Engineer: A lone histidine sits among the strands that form this site on a polymer-forming cytoskeletal protein from Campylobacterota.

The target sequence, possibly one domain of the protein, is: MALFNGNKKKSGKNKHSNINTATIVTACTEITGDLKGSDTVHIDGTLHGNIIVDNMVVVGKSGIINGNIKAQKIMVNGNVKGSMTCVDLEIMQSGKVSHRIDADKIILDGEVEGTILAKTSINILRNGRVKTDLLKSETIIVNGSIEGKIIATELLEVGKDGFVQGEIVVKNIKTQEGGRMIGSMATYEDSMKETVEKENTEKEDKTQKIVTPQEEEKSSKK

The starting design, an 85-residue minibinder, is: SNSVKNMTDEELLKELEERKEELKKLIEKSKGPDLYLLKHGLDIVEGKIKRIKRGDEINVDIKKAILDYLRKNAKFVARVKKKQQ

A model of the two together, with the target as the first chain:
Amino acid sequence: MALFNGNKKKSGKNKHSNINTATIVTACTEITGDLKGSDTVHIDGTLHGNIIVDNMVVVGKSGIINGNIKAQKIMVNGNVKGSMTCVDLEIMQSGKVSHRIDADKIILDGEVEGTILAKTSINILRNGRVKTDLLKSETIIVNGSIEGKIIATELLEVGKDGFVQGEIVVKNIKTQEGGRMIGSMATYEDSMKETVEKENTEKEDKTQKIVTPQEEEKSSKK
Amino acid sequence: SNSVKNMTDEELLKELEERKEELKKLIEKSKGPDLYLLKHGLDIVEGKIKRIKRGDEINVDIKKAILDYLRKNAKFVARVKKKQQ
Repeated sequence: MALFNGNKKKSGKNKHSNINTATIVTACTEITGDLKGSDTVHIDGTLHGNIIVDNMVVVGKSGIINGNIKAQKIMVNGNVKGSMTCVDLEIMQSGKVSHRIDADKIILDGEVEGTILAKTSINILRNGRVKTDLLKSETIIVNGSIEGKIIATELLEVGKDGFVQGEIVVKNIKTQEGGRMIGSMATYEDSMKETVEKENTEKEDKTQKIVTPQEEEKSSKK
Repeated sequence: SNSVKNMTDEELLKELEERKEELKKLIEKSKGPDLYLLKHGLDIVEGKIKRIKRGDEINVDIKKAILDYLRKNAKFVARVKKKQQ
């Protein structure tokens, strides 16, 4: 019967067998460029660039990331300015994140400013403070504070220490005694979940120049 | 909501405190990359302990996240212990 002999060349570079390696960036290190790997990164230094790993990224308390992170799990105790894409995200009490989060499940106990999307759940703990243009998930549980637009497609729960201010769109809501909500509320219906569109389809440039030395507008031709 | 775990917050805290002490012992004996990773682990474990001690609601998602971390950390701890023996 058929032979399946492939040409096999062992291109042995690193000693990859049974090496449980983590990339470690210490606090006094500053890197410009990308980190790509197949396992885990622990970073306490400064990185200007992207991190792409298969498993886990831990940003320590002194870590500063200016760029994007993609991993299965991300844990943040430091500062991240950029987009994060993962399955599980945890932002610990010292963590500060700005820009964008895309995950399946998010636990927030630090500061976040930006767009926050989780497929399944967002848990905002007592020290969690969120300023958002859109925070969306199936289940959102709030025991910290949120300011902005919130969409909970199945459940929003506001705990006794929870504070929500802004535009709230929810299917079901639960509140504990002490929870606070200020703003507008609308009902999320299942017919809406596929038609909810980005409301920022077009942004006007609000840059206002106090002094404009020249205003030569080329008339657009027809 | 009890479908995932029946571990109480008190039991969970006990597991975390035991791991904290184990990590402290290993830090005293460790050098180089292992020391750095152990210190990161200690910070994470201490952060999770703080959540429970300050009275946060520990729902099924949070409980699972703690237990998943403890399991991964236990594998790392076992590898460090093997190097020392």

How do they meet?

Analyst: That histidine, target His42, hydrogen-bonds to binder His40. The binder's third helix supplies much of the interface, joined by the next loop and the fourth helix. Every structure and effect here comes from comparing computed models, with nothing measured.

Engineer: The first round changes binder Lys48 to His, in the third helix. What happens?

Analyst: It is predicted to weaken binding. Lysine forms a salt bridge with target Glu90, whereas the shorter, mostly uncharged histidine only grazes it. Losing that charge pair is the likely cost, and binder Ile44 also leaves target Met92. Lysine stays.

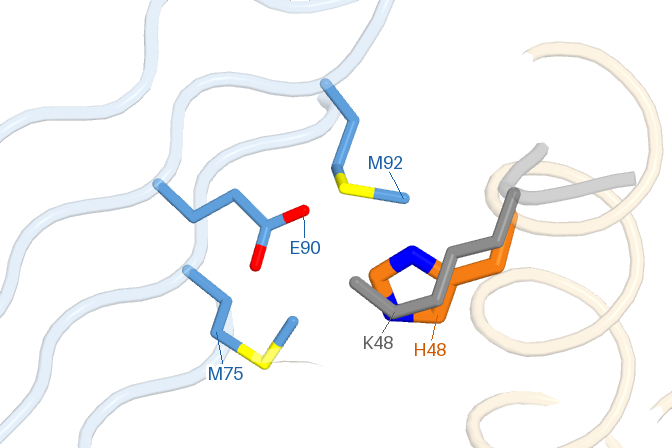
Binder Lys48 to His, with the old side chain gray, the new one orange, and target Met75, Glu90 and Met92 blue. Here and below, any dashes link polar atoms that lie close in one sampled model; the text goes by what most predictions agree on, which may be fewer bonds.

Engineer: What about binder Ile44 to Ala, one turn earlier?

Analyst: That is predicted to be neutral. Isoleucine rests against target Met75 and Met92, and alanine keeps only Met75. Binder Arg51 now reaches Met92, which may compensate. The starting design stands.

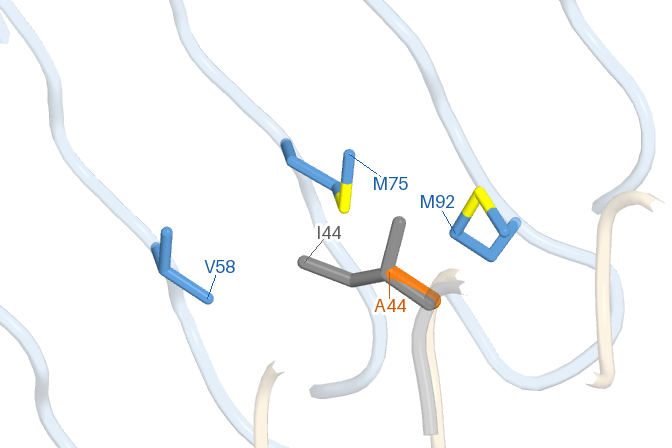
Binder Ile44 to Ala, beside target Val58, Met75 and Met92.

Engineer: And binder Arg51 to Tyr, farther along that helix?

Analyst: A predicted gain. Arginine forms salt bridges with target Glu90 and Asp109 and touches Leu125. Tyrosine lies against all three and hydrogen-bonds to Glu90, so a ring with a polar tip may suit this partly acidic, partly greasy patch. Binder Ile44 also gains target Val58, and binder Asp56 trades its salt bridge with target Arg126 for a hydrogen bond to that residue's backbone. This becomes the best design so far.

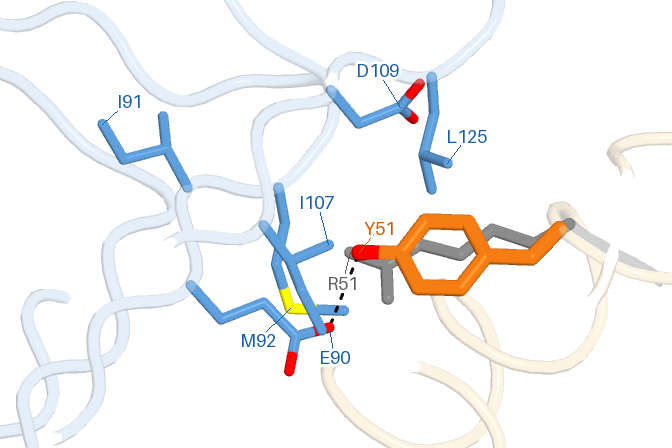
Binder Arg51 to Tyr, among target residues including Glu90, Asp109 and Leu125.

Engineer: With Tyr51 in place, how does binder Asp43 to Gln fare?

Analyst: It is predicted to destabilize the complex greatly. From the third helix, aspartate forms a salt bridge with target Lys61. Neutral glutamine only brushes target Lys61, Asn77 and Met92, suggesting that polarity cannot replace the negative charge. Aspartate stays.

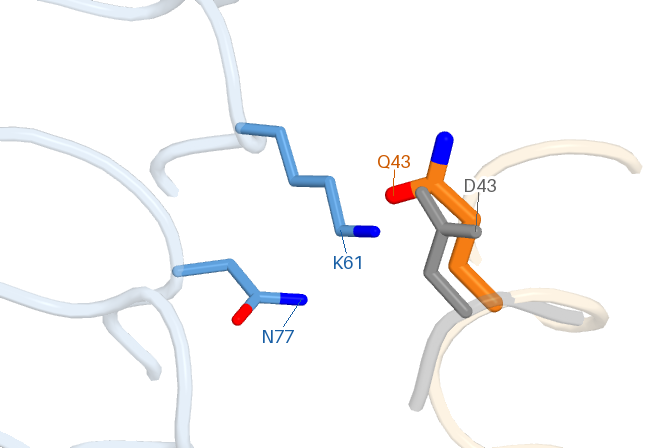
Binder Asp43 to Gln, near target Lys61 and Asn77.

Engineer: In the fourth helix, what does binder Ile62 to Met do?

Analyst: It is computed to be unfavorable. In the best design so far, isoleucine touches target Ile107. Methionine reaches target Leu125 too, but neighboring binder Asp61 loses its hydrogen bond to target Asn123. The longer, more flexible chain may unsettle the local fit, and it is dropped.

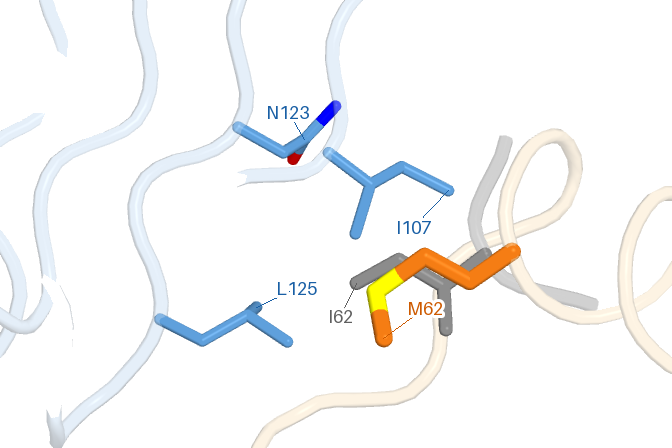
Binder Ile62 to Met, with target Ile107, Asn123 and Leu125.

Engineer: And binder Leu37 to Tyr, early in the third helix?

Analyst: Predicted binding is essentially unchanged. Both side chains sit against target Ala22, Ile24 and His42. Tyrosine adds a hydrogen bond to the Ala22 backbone, which perhaps only repays the cost of shedding water. Leucine stays.

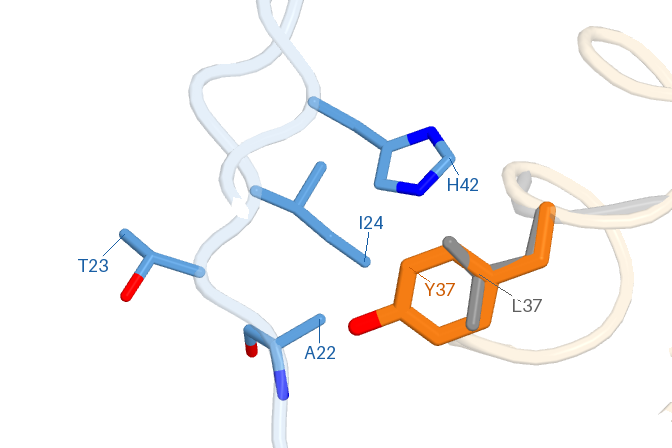
Binder Leu37 to Tyr, alongside target Ala22, Thr23, Ile24 and His42.

Engineer: What follows from binder Asp56 to Ser, in the loop?

Analyst: A predicted loss. Aspartate accepts a hydrogen bond from the backbone of target Arg126, which the shorter serine hardly reaches. The bond between binder Asp61 and target Asn123 also disappears, so the aspartate may help position this whole stretch. It is retained.

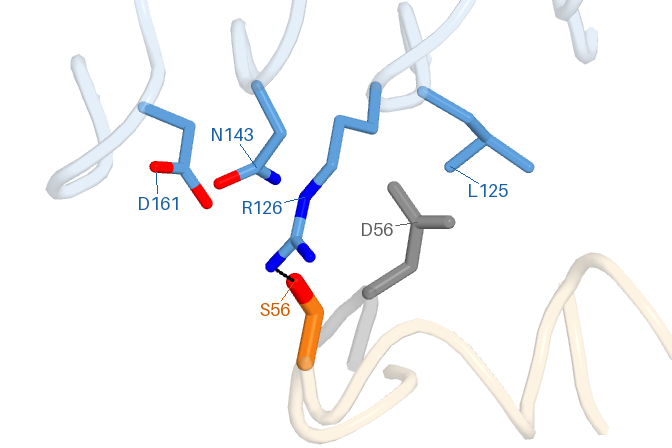
Binder Asp56 to Ser, near target Leu125, Arg126, Asn143 and Asp161.

Engineer: Back in the third helix, how about binder Lys48 to Arg?

Analyst: The substitution is computed to be neutral and is not kept. Arginine preserves the salt bridge with target Glu90, although some contacts elsewhere lapse, including binder Tyr69 with target Met75. Taken with the histidine result, this suggests the position needs a long, positive side chain.

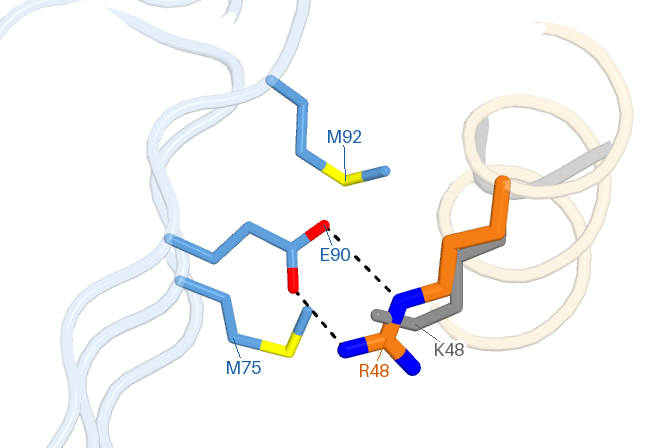
Binder Lys48 to Arg, with target Met75, Glu90 and Met92.

Engineer: And binder Arg54 to Lys, at that helix's end?

Analyst: It is predicted to be deleterious. Arginine pairs with target Asp109 and lies against target Arg126, with a backbone hydrogen bond there too. Lysine holds no consistent contact with the target. Charge alone seems insufficient without arginine's reach and flat, branched tip, and arginine stays.

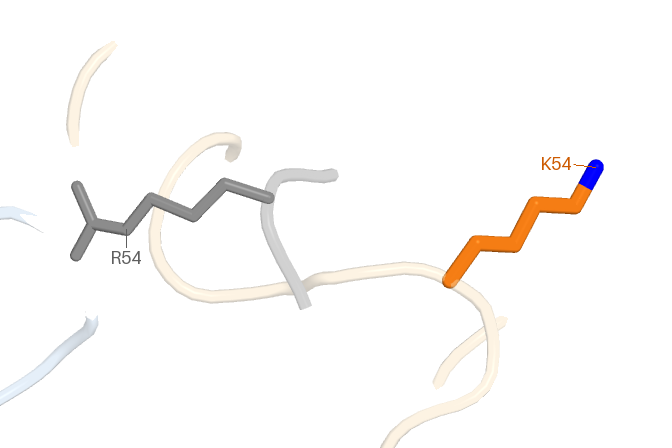
Binder Arg54 to Lys, with the old binder laid onto the new pose and no target residue close enough to draw.

Engineer: What about binder Lys50 to Ala, a turn back?

Analyst: It is predicted to be neutral. Lysine only skims target Gln93, and alanine has no lasting contact, so there is probably little to lose. The best design so far is unchanged.

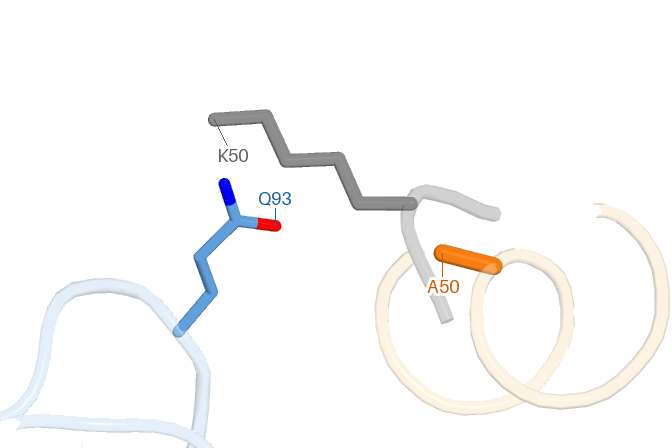
Binder Lys50 to Ala, beside target Gln93.

Engineer: How does binder Asp43 to Lys come out?

Analyst: As a large predicted loss, and it is discarded. The binder cannot be placed reliably, so its new contacts are unknown. Repulsion is plausible, since a positive charge replaces the partner of target Lys61. Both this and the glutamine result point to a need for the acid.

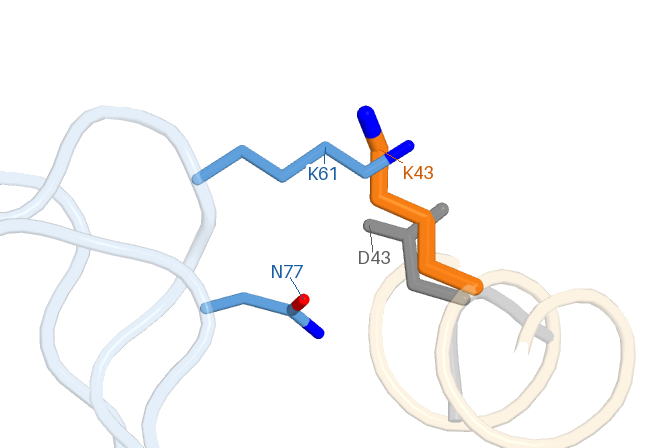
Binder Asp43 to Lys, laid onto the earlier design's pose near target Lys61 and Asn77.

Engineer: And binder Tyr51 to Trp?

Analyst: Predicted binding stays about level. Tryptophan hydrogen-bonds to target Asp109 instead of Glu90 and nestles against target Met92, Ile107 and Leu125. Either aromatic side chain apparently serves, each donating a hydrogen bond to a different acid. Tyrosine carries forward.

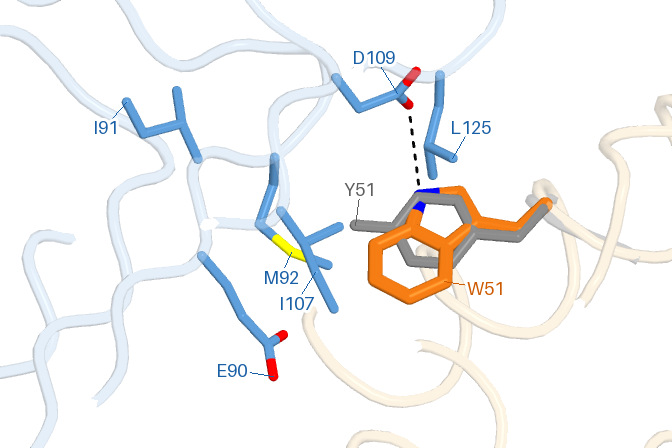
Binder Tyr51 to Trp, among target residues including Glu90, Met92, Ile107, Asp109 and Leu125.

Engineer: What does binder Arg54 to Phe do?

Analyst: It is predicted to weaken binding sharply. No trustworthy arrangement of the complex emerges, so new contacts cannot explain it. Phenylalanine cannot form arginine's salt bridge with target Asp109, and lysine loses that link too, so it probably matters. Arginine remains.

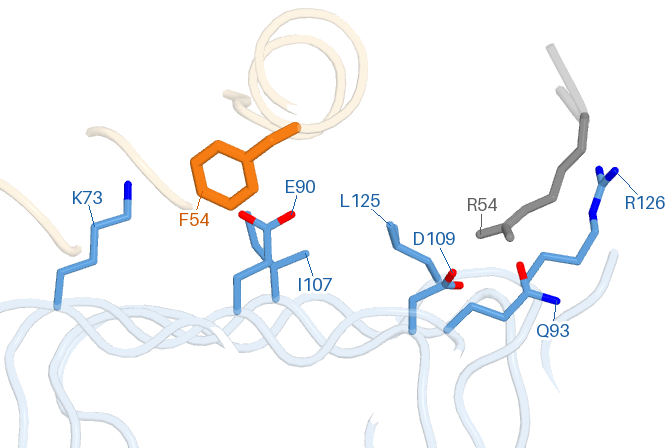
Binder Arg54 to Phe, laid onto the earlier design's pose, with target residues including Asp109, Leu125 and Arg126.

Engineer: And binder Leu37 to Ala?

Analyst: That is computed to be unfavorable, and leucine stays. Alanine still touches target His42 but gives up Ala22 and Ile24. Leucine and tyrosine both cover all three, which suggests this spot needs bulk.

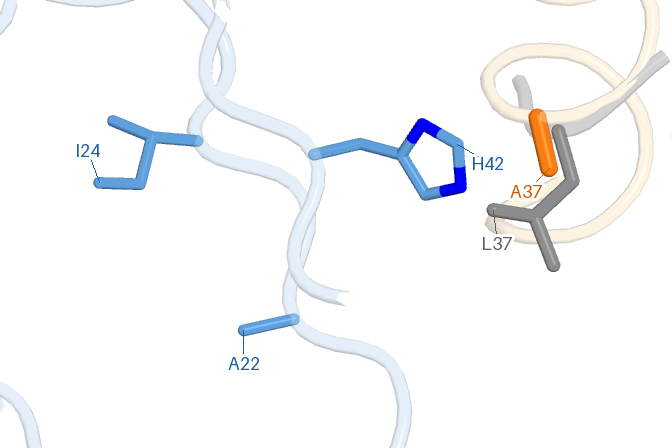
Binder Leu37 to Ala, with target Ala22, Ile24 and His42.

Engineer: Next door, what about binder Tyr36 to Phe?

Analyst: It is predicted to strengthen binding and is kept. Tyrosine rests on target Ile24 and Thr26. Phenylalanine holds both and adds target His42 and Asp44, although binder Leu37 leaves target Ala22. Removing the hydroxyl may let the ring settle more snugly without burying a polar group.

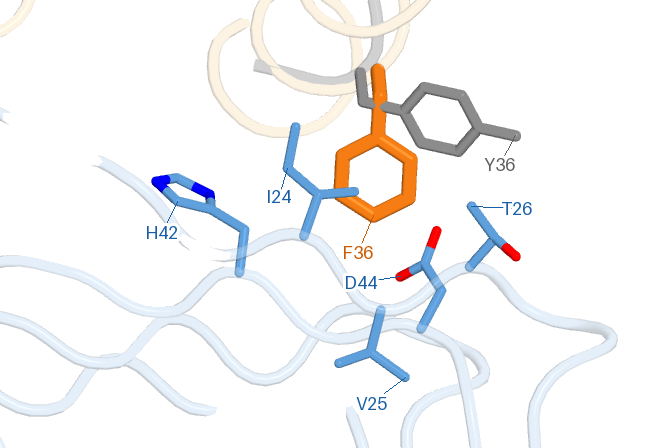
Binder Tyr36 to Phe, beside target Ile24, Val25, Thr26, His42 and Asp44.

Engineer: Which design is best overall?

Analyst: The one combining binder Arg51 to Tyr and Tyr36 to Phe. It is a predicted gain over the start, with a confidently modelled interface.

Its sequence is: SNSVKNMTDEELLKELEERKEELKKLIEKSKGPDLFLLKHGLDIVEGKIKYIKRGDEINVDIKKAILDYLRKNAKFVARVKKKQQ

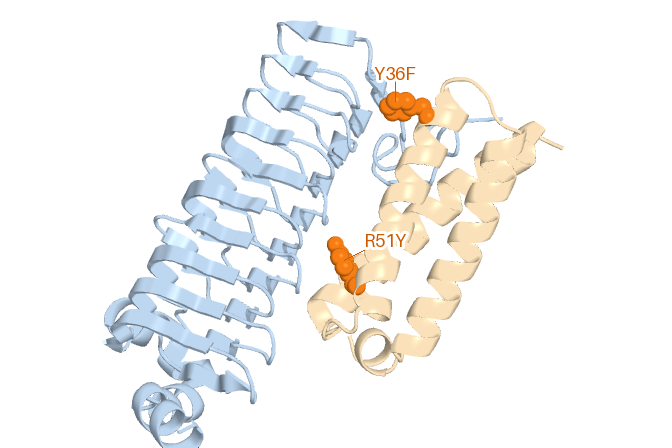
The final complex, with the target pale blue, the binder pale orange, and the substituted binder side chains Phe36 and Tyr51 as orange spheres.

Engineer: What does this target want from a binder?

Analyst: The predictions favor a helix that matches both its nonpolar patches and its charges. Around target Ile24 and His42, that means phenylalanine at binder position 36 and a bulky residue, leucine or tyrosine, at 37. Binder position 51 suits an aromatic hydrogen-bond donor that covers target Leu125 and reaches Glu90 or Asp109.

The favored charge pairs are binder Asp43 with target Lys61, lysine or arginine at binder 48 with target Glu90, and binder Arg54 with target Asp109. Beyond the helix, the predictions prefer binder Asp56 to serine against the target backbone, and binder Ile62 to methionine beside target Ile107. Binder His40, Asn59 and Asp61 also supply hydrogen bonds, though no round tests them, while binder positions 44 and 50 each tolerate alanine.

The predictions argue against alanine at binder 37, histidine at 48 and even lysine at 54. Above all, they disfavor neutralizing or reversing the charge at binder 43, or putting phenylalanine at 54.